The target is a tetratricopeptide repeat family protein from Orientia tsutsugamushi, or possibly one domain of it.

Target sequence: MNELGHHQKAIKNYDIAIKYQPDCALAYHAKGNALKKLEKLLEAIENYDQAIRYRPNYADPYNSKGTALCILEQDQEAIENFDLAIKYKPDFPDAYNNKGAALCKLKQYQEAIENFDLAIKYQPDFVEAYINKGITLNELGRHQEAMESYNLAIKYDPDNVYAYQLANEFAKKIKKSNLSIITD

The binder is a 63-residue minibinder that meets the target with two helices and the loop between them.

Starting binder sequence: MSLREKFKDAFFKLVRKFENFVLRLDEEGKLTKKVRKFAEQVFNYMFDIYFYIDRILEKIEKR

This is the structural model for those sequences.
């Protein structure tokens, strides 16, 4: 069964759980996740809202809703949901990282870095947060700090091709710049 | 109450207990992304087993 068929089968199971237990927040959240994988973003959000309705202090659906809103390019509303996820789970590395990414899209780079740092504080091996921090530091012109962040991503995932590509891009840029200065 | 109905009742009590367990892990700060994904896989496997047994019990009742 292909990946799309797995999600469709999962939704069928979650619908049966909801039929017999209409307040099953776990089923609504998981159905939303499967719907998001099927790119049915509005339906995913409806199910995240039902999970929140029945379990308002269950943090995961807020974070999941925020990611769906980011895909819909509704970044400010996404941040509001990441903040609610953090309210109910203050040591939630994914929510801090996702908030940082949304802040980057709004060009609020310094606040994004603060959130990536919190994601790393609560999960020191959070490769994606190091990569996102590095990308954001580069937007601020802080290129050596970006390289340090990419190297930490490589430290925790030595097989991460993307982190190597980001680090190598700046190594080529620095080397090319030095050659230019010499010829001048 | 038929065996099929007794099995259904027991299964959905297990589903409720599983939900409560996952939500308790979340309250304790133990519901990481990996644990959540595993819990979703377990939840789906529980239904696969339920449907398999329910189909067997349905055939027994029709005899």
């Amino acid at each position: 069964m292909n990946e799309l068929g797995h999600h469709q089968k999962a939704i069928k199971n979650y619908d049966i759980a909801i039929k017999y237990q209409p307040d099953c927040a776990l089923a609504y959240h998981a159905k939303g996740n499967a719907l998001k994988k099927l790119e049915k973003l509005l339906e995913a959000i409806e199910n995240y809202d039902q999970a929140i309705r029945y379990r308002p202090n269950y943090a995961d659906p807020y974070n999941s809703k925020g990611t769906a809103l980011c895909i819909l390019e509704q970044d400010q509303e996404a941040i509001e949901n990441f903040d609610l996820a953090i309210k109910y789970k203050p040591d939630f590395p994914d929510a801090y990282n996702n908030k940082g990414a949304a802040l980057c899209k709004l060009k609020q780079y310094q606040e994004a870095i603060e959130n990536f740092d919190l994601a790393i504080k609560y999960q020191p091996d959070f490769v994606e947060a190091y990569i996102n921090k590095g990308i954001t530091l580069n937007e601020l012109g802080r290129h050596q700090e970006a390289m340090e962040s990419y190297n930490l991503a490589i430290k925790y995932d030595p097989d991460n091709v993307y982190a190597y590509q980001l680090a190598n891009e700046f190594a080529k840029k620095i080397k090319k710049s030095n050659l230019s200065i010499i010829t001048d | 109450m038929s065996l099929r109905e007794k099995f259904k009742d027991a299964f959905f009590k297990l589903v409720r207990k599983f939900e409560n367990f996952v939500l308790r892990l979340d309250e304790e700060g133990k519901l990481t992304k990996k644990v959540r994904k595993f819990a979703e896989q377990v939840f789906n496997y529980m239904f696969d087993i339920y449907f398999y047994i329910d189909r067997i019990l349905e055939k027994i009742e029709k005899r």

The site runs over the target's helices and loops. It offers nonpolar and aromatic surfaces (Tyr14, Ile16, Ala17, Tyr20, Leu26, Ala27, Tyr58), polar side chains (Asn13, Gln21, His29, Asn33) and charges (Lys9, Asp23, Arg55, Asp60, Lys89, Asp94). All structures and outcomes here come from computer prediction, and none has been measured in the laboratory.

Every swap is made in the binder. Each candidate is compared with the parent sequence, meaning the best design up to that point.

What happens when Arg16 to His, in the first helix, is combined with Phe47 to Leu, in the second?

Result: The pair is predicted to weaken binding. His16 hydrogen-bonds to the target's Gln21 but loses the salt bridge that arginine makes with target Asp23. Leu47 stays against the target's Asn13 and Ala17, trading Ile16 for Tyr14. Either the missing charge or the smaller nonpolar side chain could be responsible.

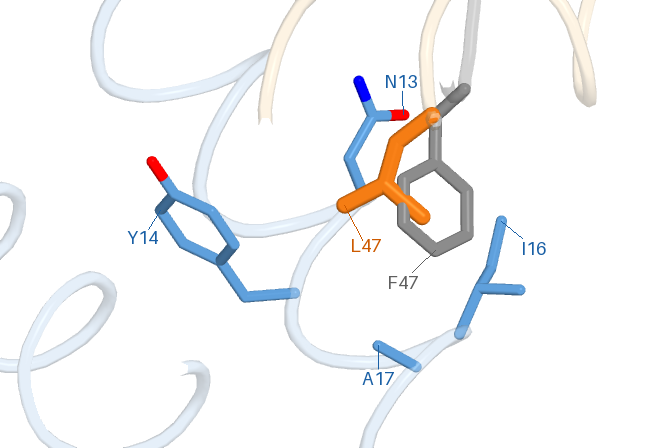
Phe47 to Leu beside target Asn13, Tyr14, Ile16 and Ala17, with the old side chain in gray, the new one in orange and the target's residues in blue. Only one of the repeated predictions is pictured each time, with dashes for its possible hydrogen bonds; the text follows the consensus of the predictions, so the two can differ.

How does the second helix respond to Arg36 to Gln?

Result: Predicted affinity is about unchanged. Arginine lies against the target's Asp60 and forms a salt bridge with it, whereas glutamine contacts and hydrogen-bonds to target His29. The new contact may offset the old one, or the salt bridge may contribute little. The parent sequence stays.

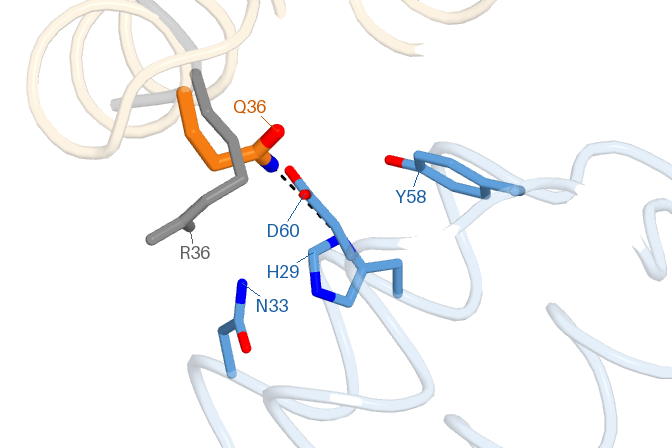
Arg36 to Gln, with target His29, Asn33, Tyr58 and Asp60.

What does Phe47 to Ser do by itself?

Result: This swap is expected to reduce affinity sharply. The phenylalanine ring covers the target's Asn13, Ile16 and Ala17, while with serine the binder has no reliable modelled placement. There are no new contacts to inspect, but serine is probably too small to cover this patch.

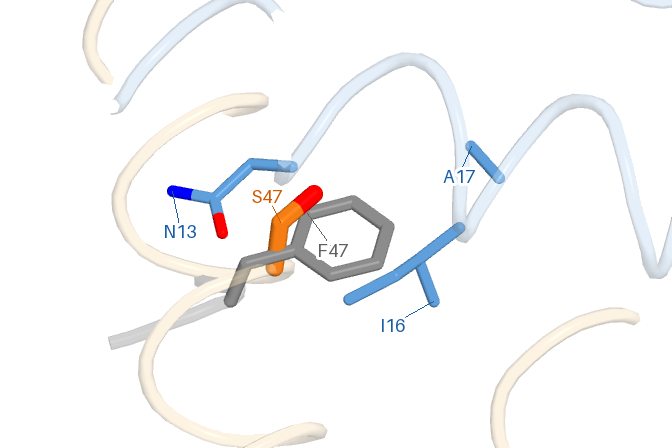
Phe47 to Ser, with target Asn13, Ile16 and Ala17.

One turn earlier in that helix, what follows from Phe43 to Val?

Result: Binding is predicted to weaken greatly. Phe43 rests on the target's Tyr14, Leu26 and Ala27, and with valine the complex can no longer be modelled with confidence. Valine is nonpolar too, but it is short and branches next to the backbone, so it may fail to reach these residues.

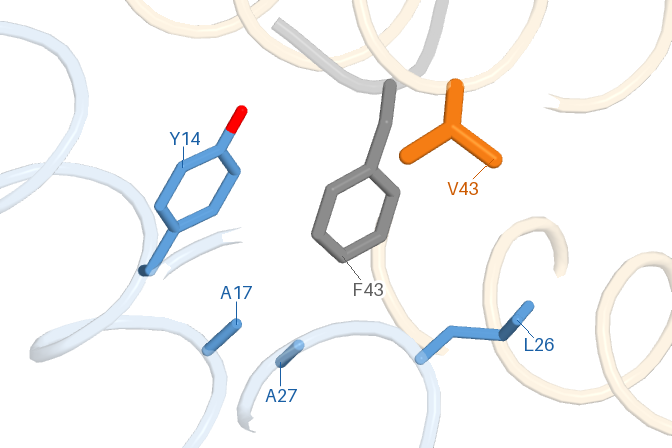
Phe43 to Val, with target Tyr14, Ala17, Leu26 and Ala27.

How does a candidate with Arg36 to Val compare?

Result: Expected affinity is essentially the same. Valine only grazes the target's His29 and Asp60, and binder Phe43 loses touch with target Ala27. With no replacement for the salt bridge this time, the inference is that this parent sequence depends little on it. The swap is not kept.

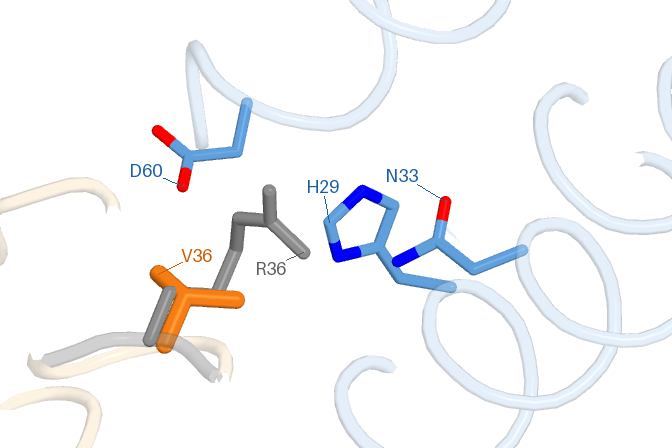
Arg36 to Val, with target His29, Asn33 and Asp60.

What about Phe47 to Glu together with Phe51 to Val, a turn apart on the second helix?

Result: The candidate is expected to have reduced affinity. Both original rings lie on the target's Ile16. Glu47 keeps only target Asn13 and Ala17, and Val51 scarcely reaches Ile16, although binder Tyr50 now contacts it. Thinner nonpolar cover and a charge beside Ala17 are plausible costs, but the two swaps cannot be separated.

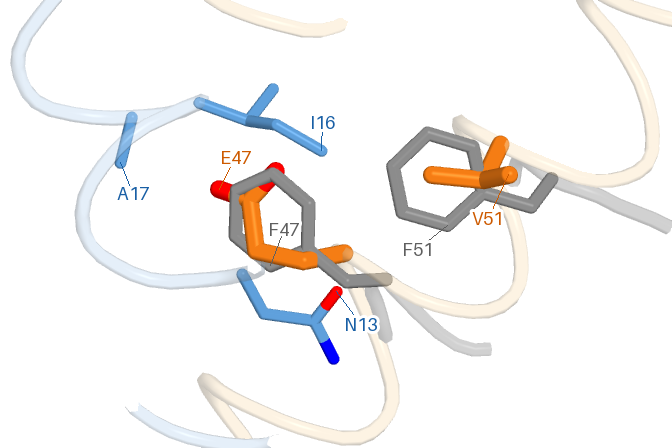
Phe47 to Glu and Phe51 to Val, with target Asn13, Ile16 and Ala17.

With one swap in each helix, how do Arg16 to Thr and Asp48 to Asn fare?

Result: Together they are predicted to weaken binding severely. In the parent sequence, Arg16 pairs with the target's Asp23 and Asp48 with its Lys9. Neutral side chains cannot form these salt bridges, and no dependable binding arrangement emerges. The charge pairs may anchor the two helices, though their separate shares are unknown.

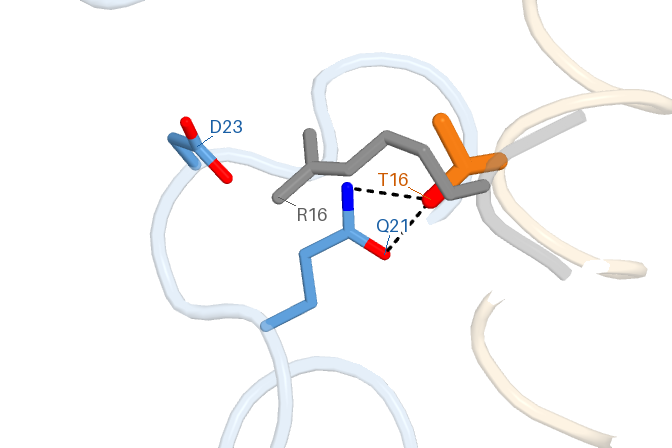
Arg16 to Thr, with target Gln21 and Asp23.

What is the effect of Leu23 to Phe, toward the end of the first helix?

Result: This swap is predicted to strengthen binding greatly. Leucine touches the target's Arg55 and Tyr58. Phenylalanine keeps both and extends to target Ala25 and Leu26, so the broad ring seems to fill space that leucine leaves open. Elsewhere, binder Arg16 no longer sits close to the like charge of target Arg55, and binder Arg36 gains contact with target His29. This candidate becomes the parent sequence.

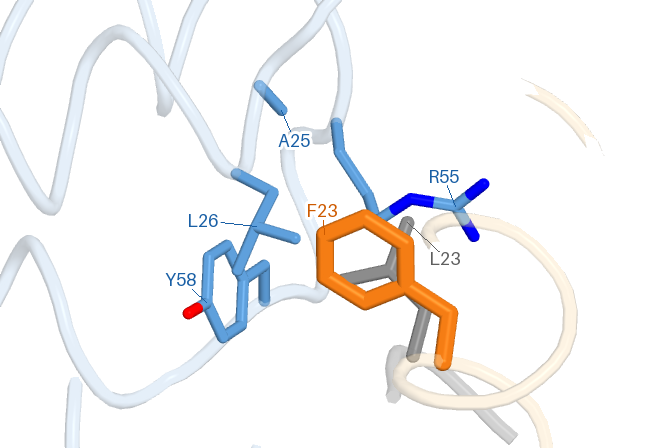
Leu23 to Phe, with target Ala25, Leu26, Arg55 and Tyr58.

A turn further along, what comes of Asp26 to Gln?

Result: Affinity is expected to fall. Aspartate forms a salt bridge with the target's Lys89. Glutamine instead leans on target Tyr58 and hydrogen-bonds to the backbone of target Asn57 and Ala59. These additions apparently do not repay the lost charge pair, so Asp26 stays.

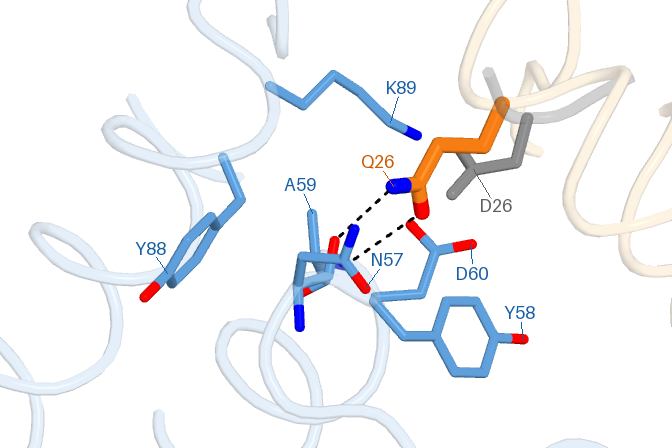
Asp26 to Gln, with target Asn57, Tyr58, Ala59 and Lys89.

How does Glu40 to Asn, in the second helix, affect the complex?

Result: A large reduction in affinity is expected. Glutamate lies over the target's Ala30 and hydrogen-bonds to its Asn33, while asparagine only brushes target Leu26 and Ala30. The shorter side chain probably cannot reach its polar partner, and losing the charge may add to the cost.

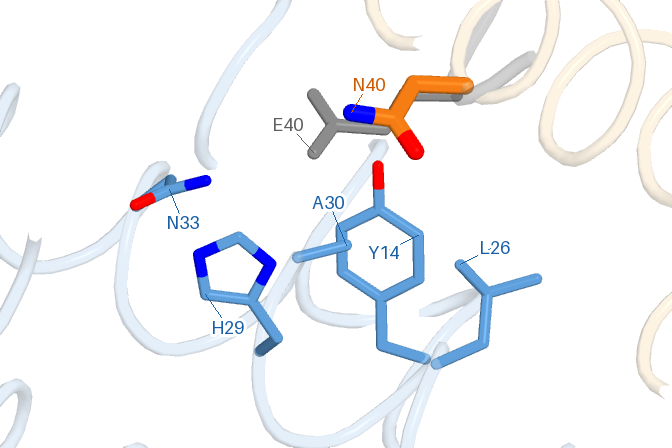
Glu40 to Asn, with target Tyr14, Leu26, His29, Ala30 and Asn33.

What if the second helix takes both Lys33 to Ser and Phe43 to Leu?

Result: The combination is predicted to strengthen binding. Lys33 hardly meets the target's Asp94, but serine hydrogen-bonds to it. Leu43 gives up target Ala17 while keeping Tyr14, Leu26 and Ala27, which suggests that leucine has the reach valine lacks.

Nearby, binder Glu40 gains hydrogen bonds with target His29 and Tyr14, the latter through backbone. Binder Asn44 exchanges its hydrogen bond to target Tyr14 for a backbone-mediated one with target Asn13. Neither swap can be credited alone, and both enter the parent sequence.

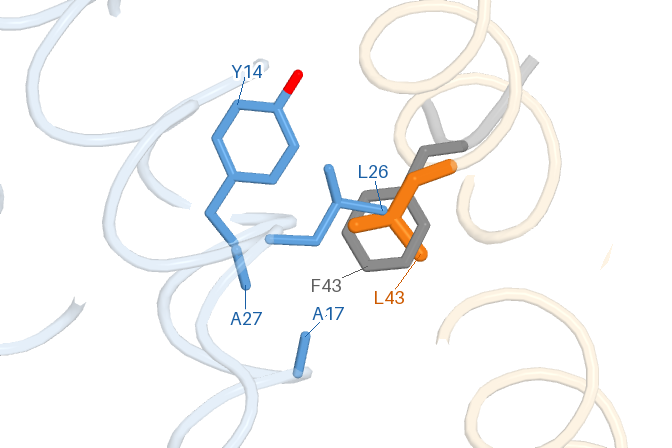
Phe43 to Leu, with target Tyr14, Ala17, Leu26 and Ala27.

Back in the first helix, what does Arg16 to Tyr do?

Result: Weaker binding is predicted. Tyrosine preserves the contact with the target's Gln21 but cannot form the salt bridge with its Asp23. A new contact between binder Phe12 and target Ile16 does not compensate. This single swap points to the value of a positive charge here, consistent with the paired histidine and threonine candidates.

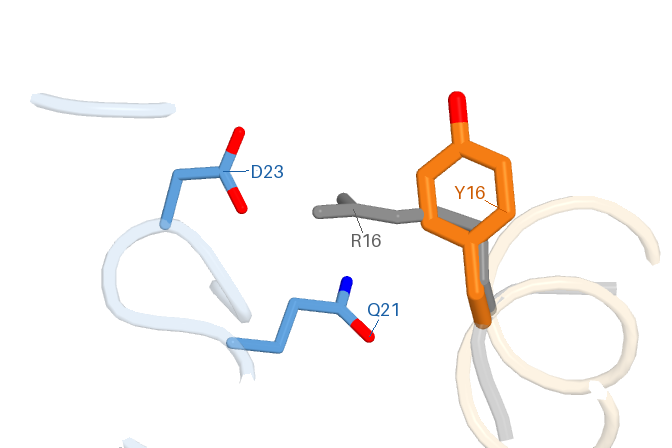
Arg16 to Tyr, with target Gln21 and Asp23.

How does Leu31 to Met, in the loop, work alongside Arg36 to Lys?

Result: This candidate is expected to reduce affinity substantially. Met31 retains the backbone hydrogen bond with the target's Lys89, and Lys36 retains the salt bridge with its Asp60, though it leaves target His29. Further along the helix, binder Leu43 loses target Ala27, and binder Asn44 loses target Tyr14 and its backbone hydrogen bond with target Asn13.

The helix may be seated less well. Position 36 accepts glutamine and valine in an earlier parent sequence, which casts suspicion on the loop swap without isolating it.

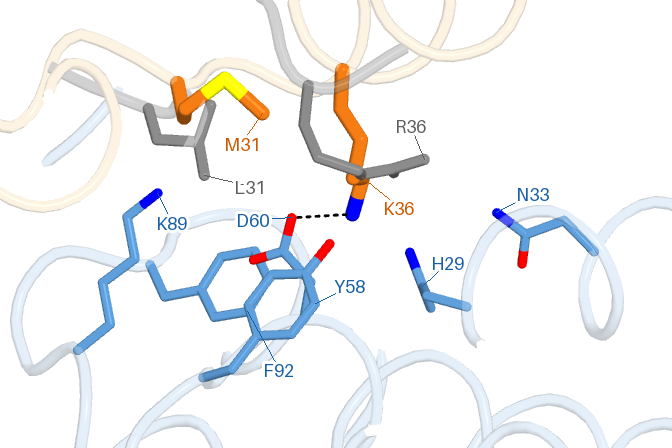
Arg36 to Lys and Leu31 to Met, with target His29, Asp60, Lys89 and Phe92.

Late in the second helix, what is the outcome of Phe51 to Asn?

Result: The swap is expected to enhance affinity. Phenylalanine rests on the target's Ile16, whereas asparagine hydrogen-bonds to target Asn13. Two amide side chains can pair because each offers both a donor and an acceptor. Binder Phe47 still covers target Ile16, which may make a second ring dispensable. Asn51 joins the parent sequence.

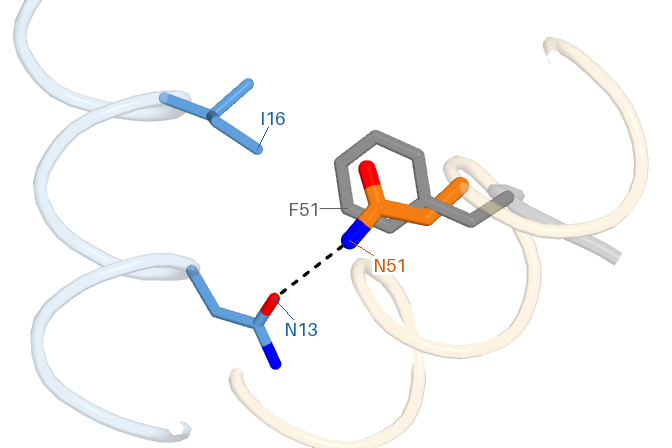
Phe51 to Asn, with target Asn13 and Ile16.

What does the loop make of Leu31 to Ile?

Result: Binding is predicted to weaken. The backbone hydrogen bond with the target's Lys89 remains, and binder Arg36 shifts from target His29 to Tyr58. These contacts do not clearly explain the loss. Leucine's particular shape may help position the loop, which would also fit the methionine candidate.

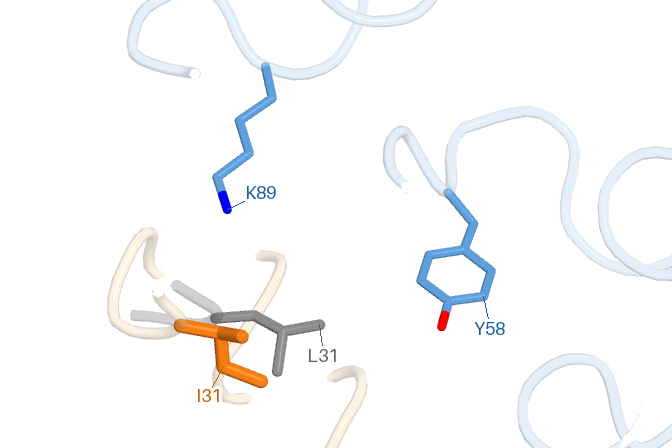
Leu31 to Ile, with target Tyr58 and Lys89.

What happens when Phe23 to Leu and Asn51 to Phe restore those starting residues?

Result: The reversal is predicted to weaken binding markedly. Leu23 no longer reaches the target's Ala25 and Leu26, and Phe51 returns to target Ile16 at the expense of the hydrogen bond with Asn13. Binder Glu40 also loses its hydrogen bonds with target Tyr14 and His29, and binder Leu43 leaves target Leu26. The outcome agrees with the earlier single swaps, so Phe23 and Asn51 remain.

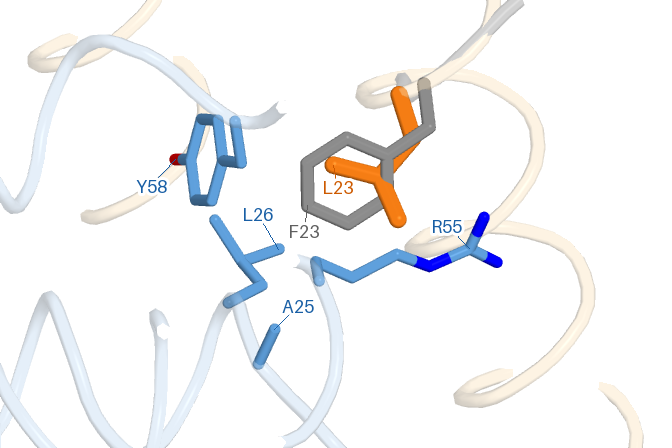
Phe23 to Leu, with target Ala25, Leu26, Arg55 and Tyr58.

How does Asp48 to Arg, a charge reversal in the second helix, play out?

Result: Reduced affinity is expected. Aspartate forms a salt bridge with the target's Lys9 and a hydrogen bond with its Asn13. Arginine makes neither and only skims Asn13. A negative charge seems the better match for the lysine, in keeping with the earlier candidate containing Asn48, and the parent sequence stands.

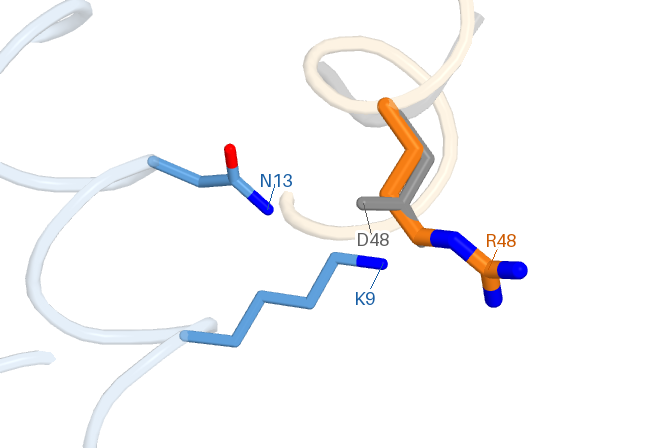
Asp48 to Arg, with target Lys9 and Asn13.

The best design overall carries Leu23 to Phe, Lys33 to Ser, Phe43 to Leu and Phe51 to Asn. Its interface is modelled with confidence, and it is predicted to bind far more strongly than the starting design.

Final binder sequence: MSLREKFKDAFFKLVRKFENFVFRLDEEGKLTSKVRKFAEQVLNYMFDIYNYIDRILEKIEKR

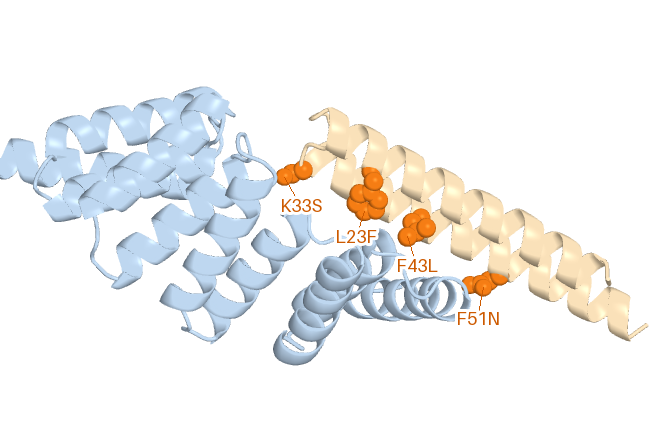
The whole final complex, with the target in pale blue, the binder in pale orange and the side chains that differ from the start as orange spheres.

For this target, the predictions favor substantial nonpolar side chains at three binder positions. Phe23 spans the target's Ala25, Leu26, Arg55 and Tyr58. Leucine or phenylalanine at 43 meets target Tyr14, Leu26 and Ala27, and Phe47 covers target Asn13, Ile16 and Ala17. Binder Phe12, Phe18, Glu19, Val22 and Asn44 also line the interface but remain untested.

Around these, the predictions favor matched charges and well-placed polar groups: binder Arg16 for target Asp23, binder Asp48 for target Lys9, binder Glu40 for target His29 and Asn33, and binder Asn51 for target Asn13. Ser33 reaches target Asp94, though its benefit is seen only together with Leu43. Asp26 is preferred to glutamine, even though its salt bridge is absent from the final model, and Leu31 is the preferred loop residue. Position 36 appears tolerant, at least in the starting design.

The predictions argue against short side chains at 40, 43 and 47, against returning to leucine at 23, against removing or reversing the charges at 16 and 48, and against assuming that a similar residue can stand in for Leu31.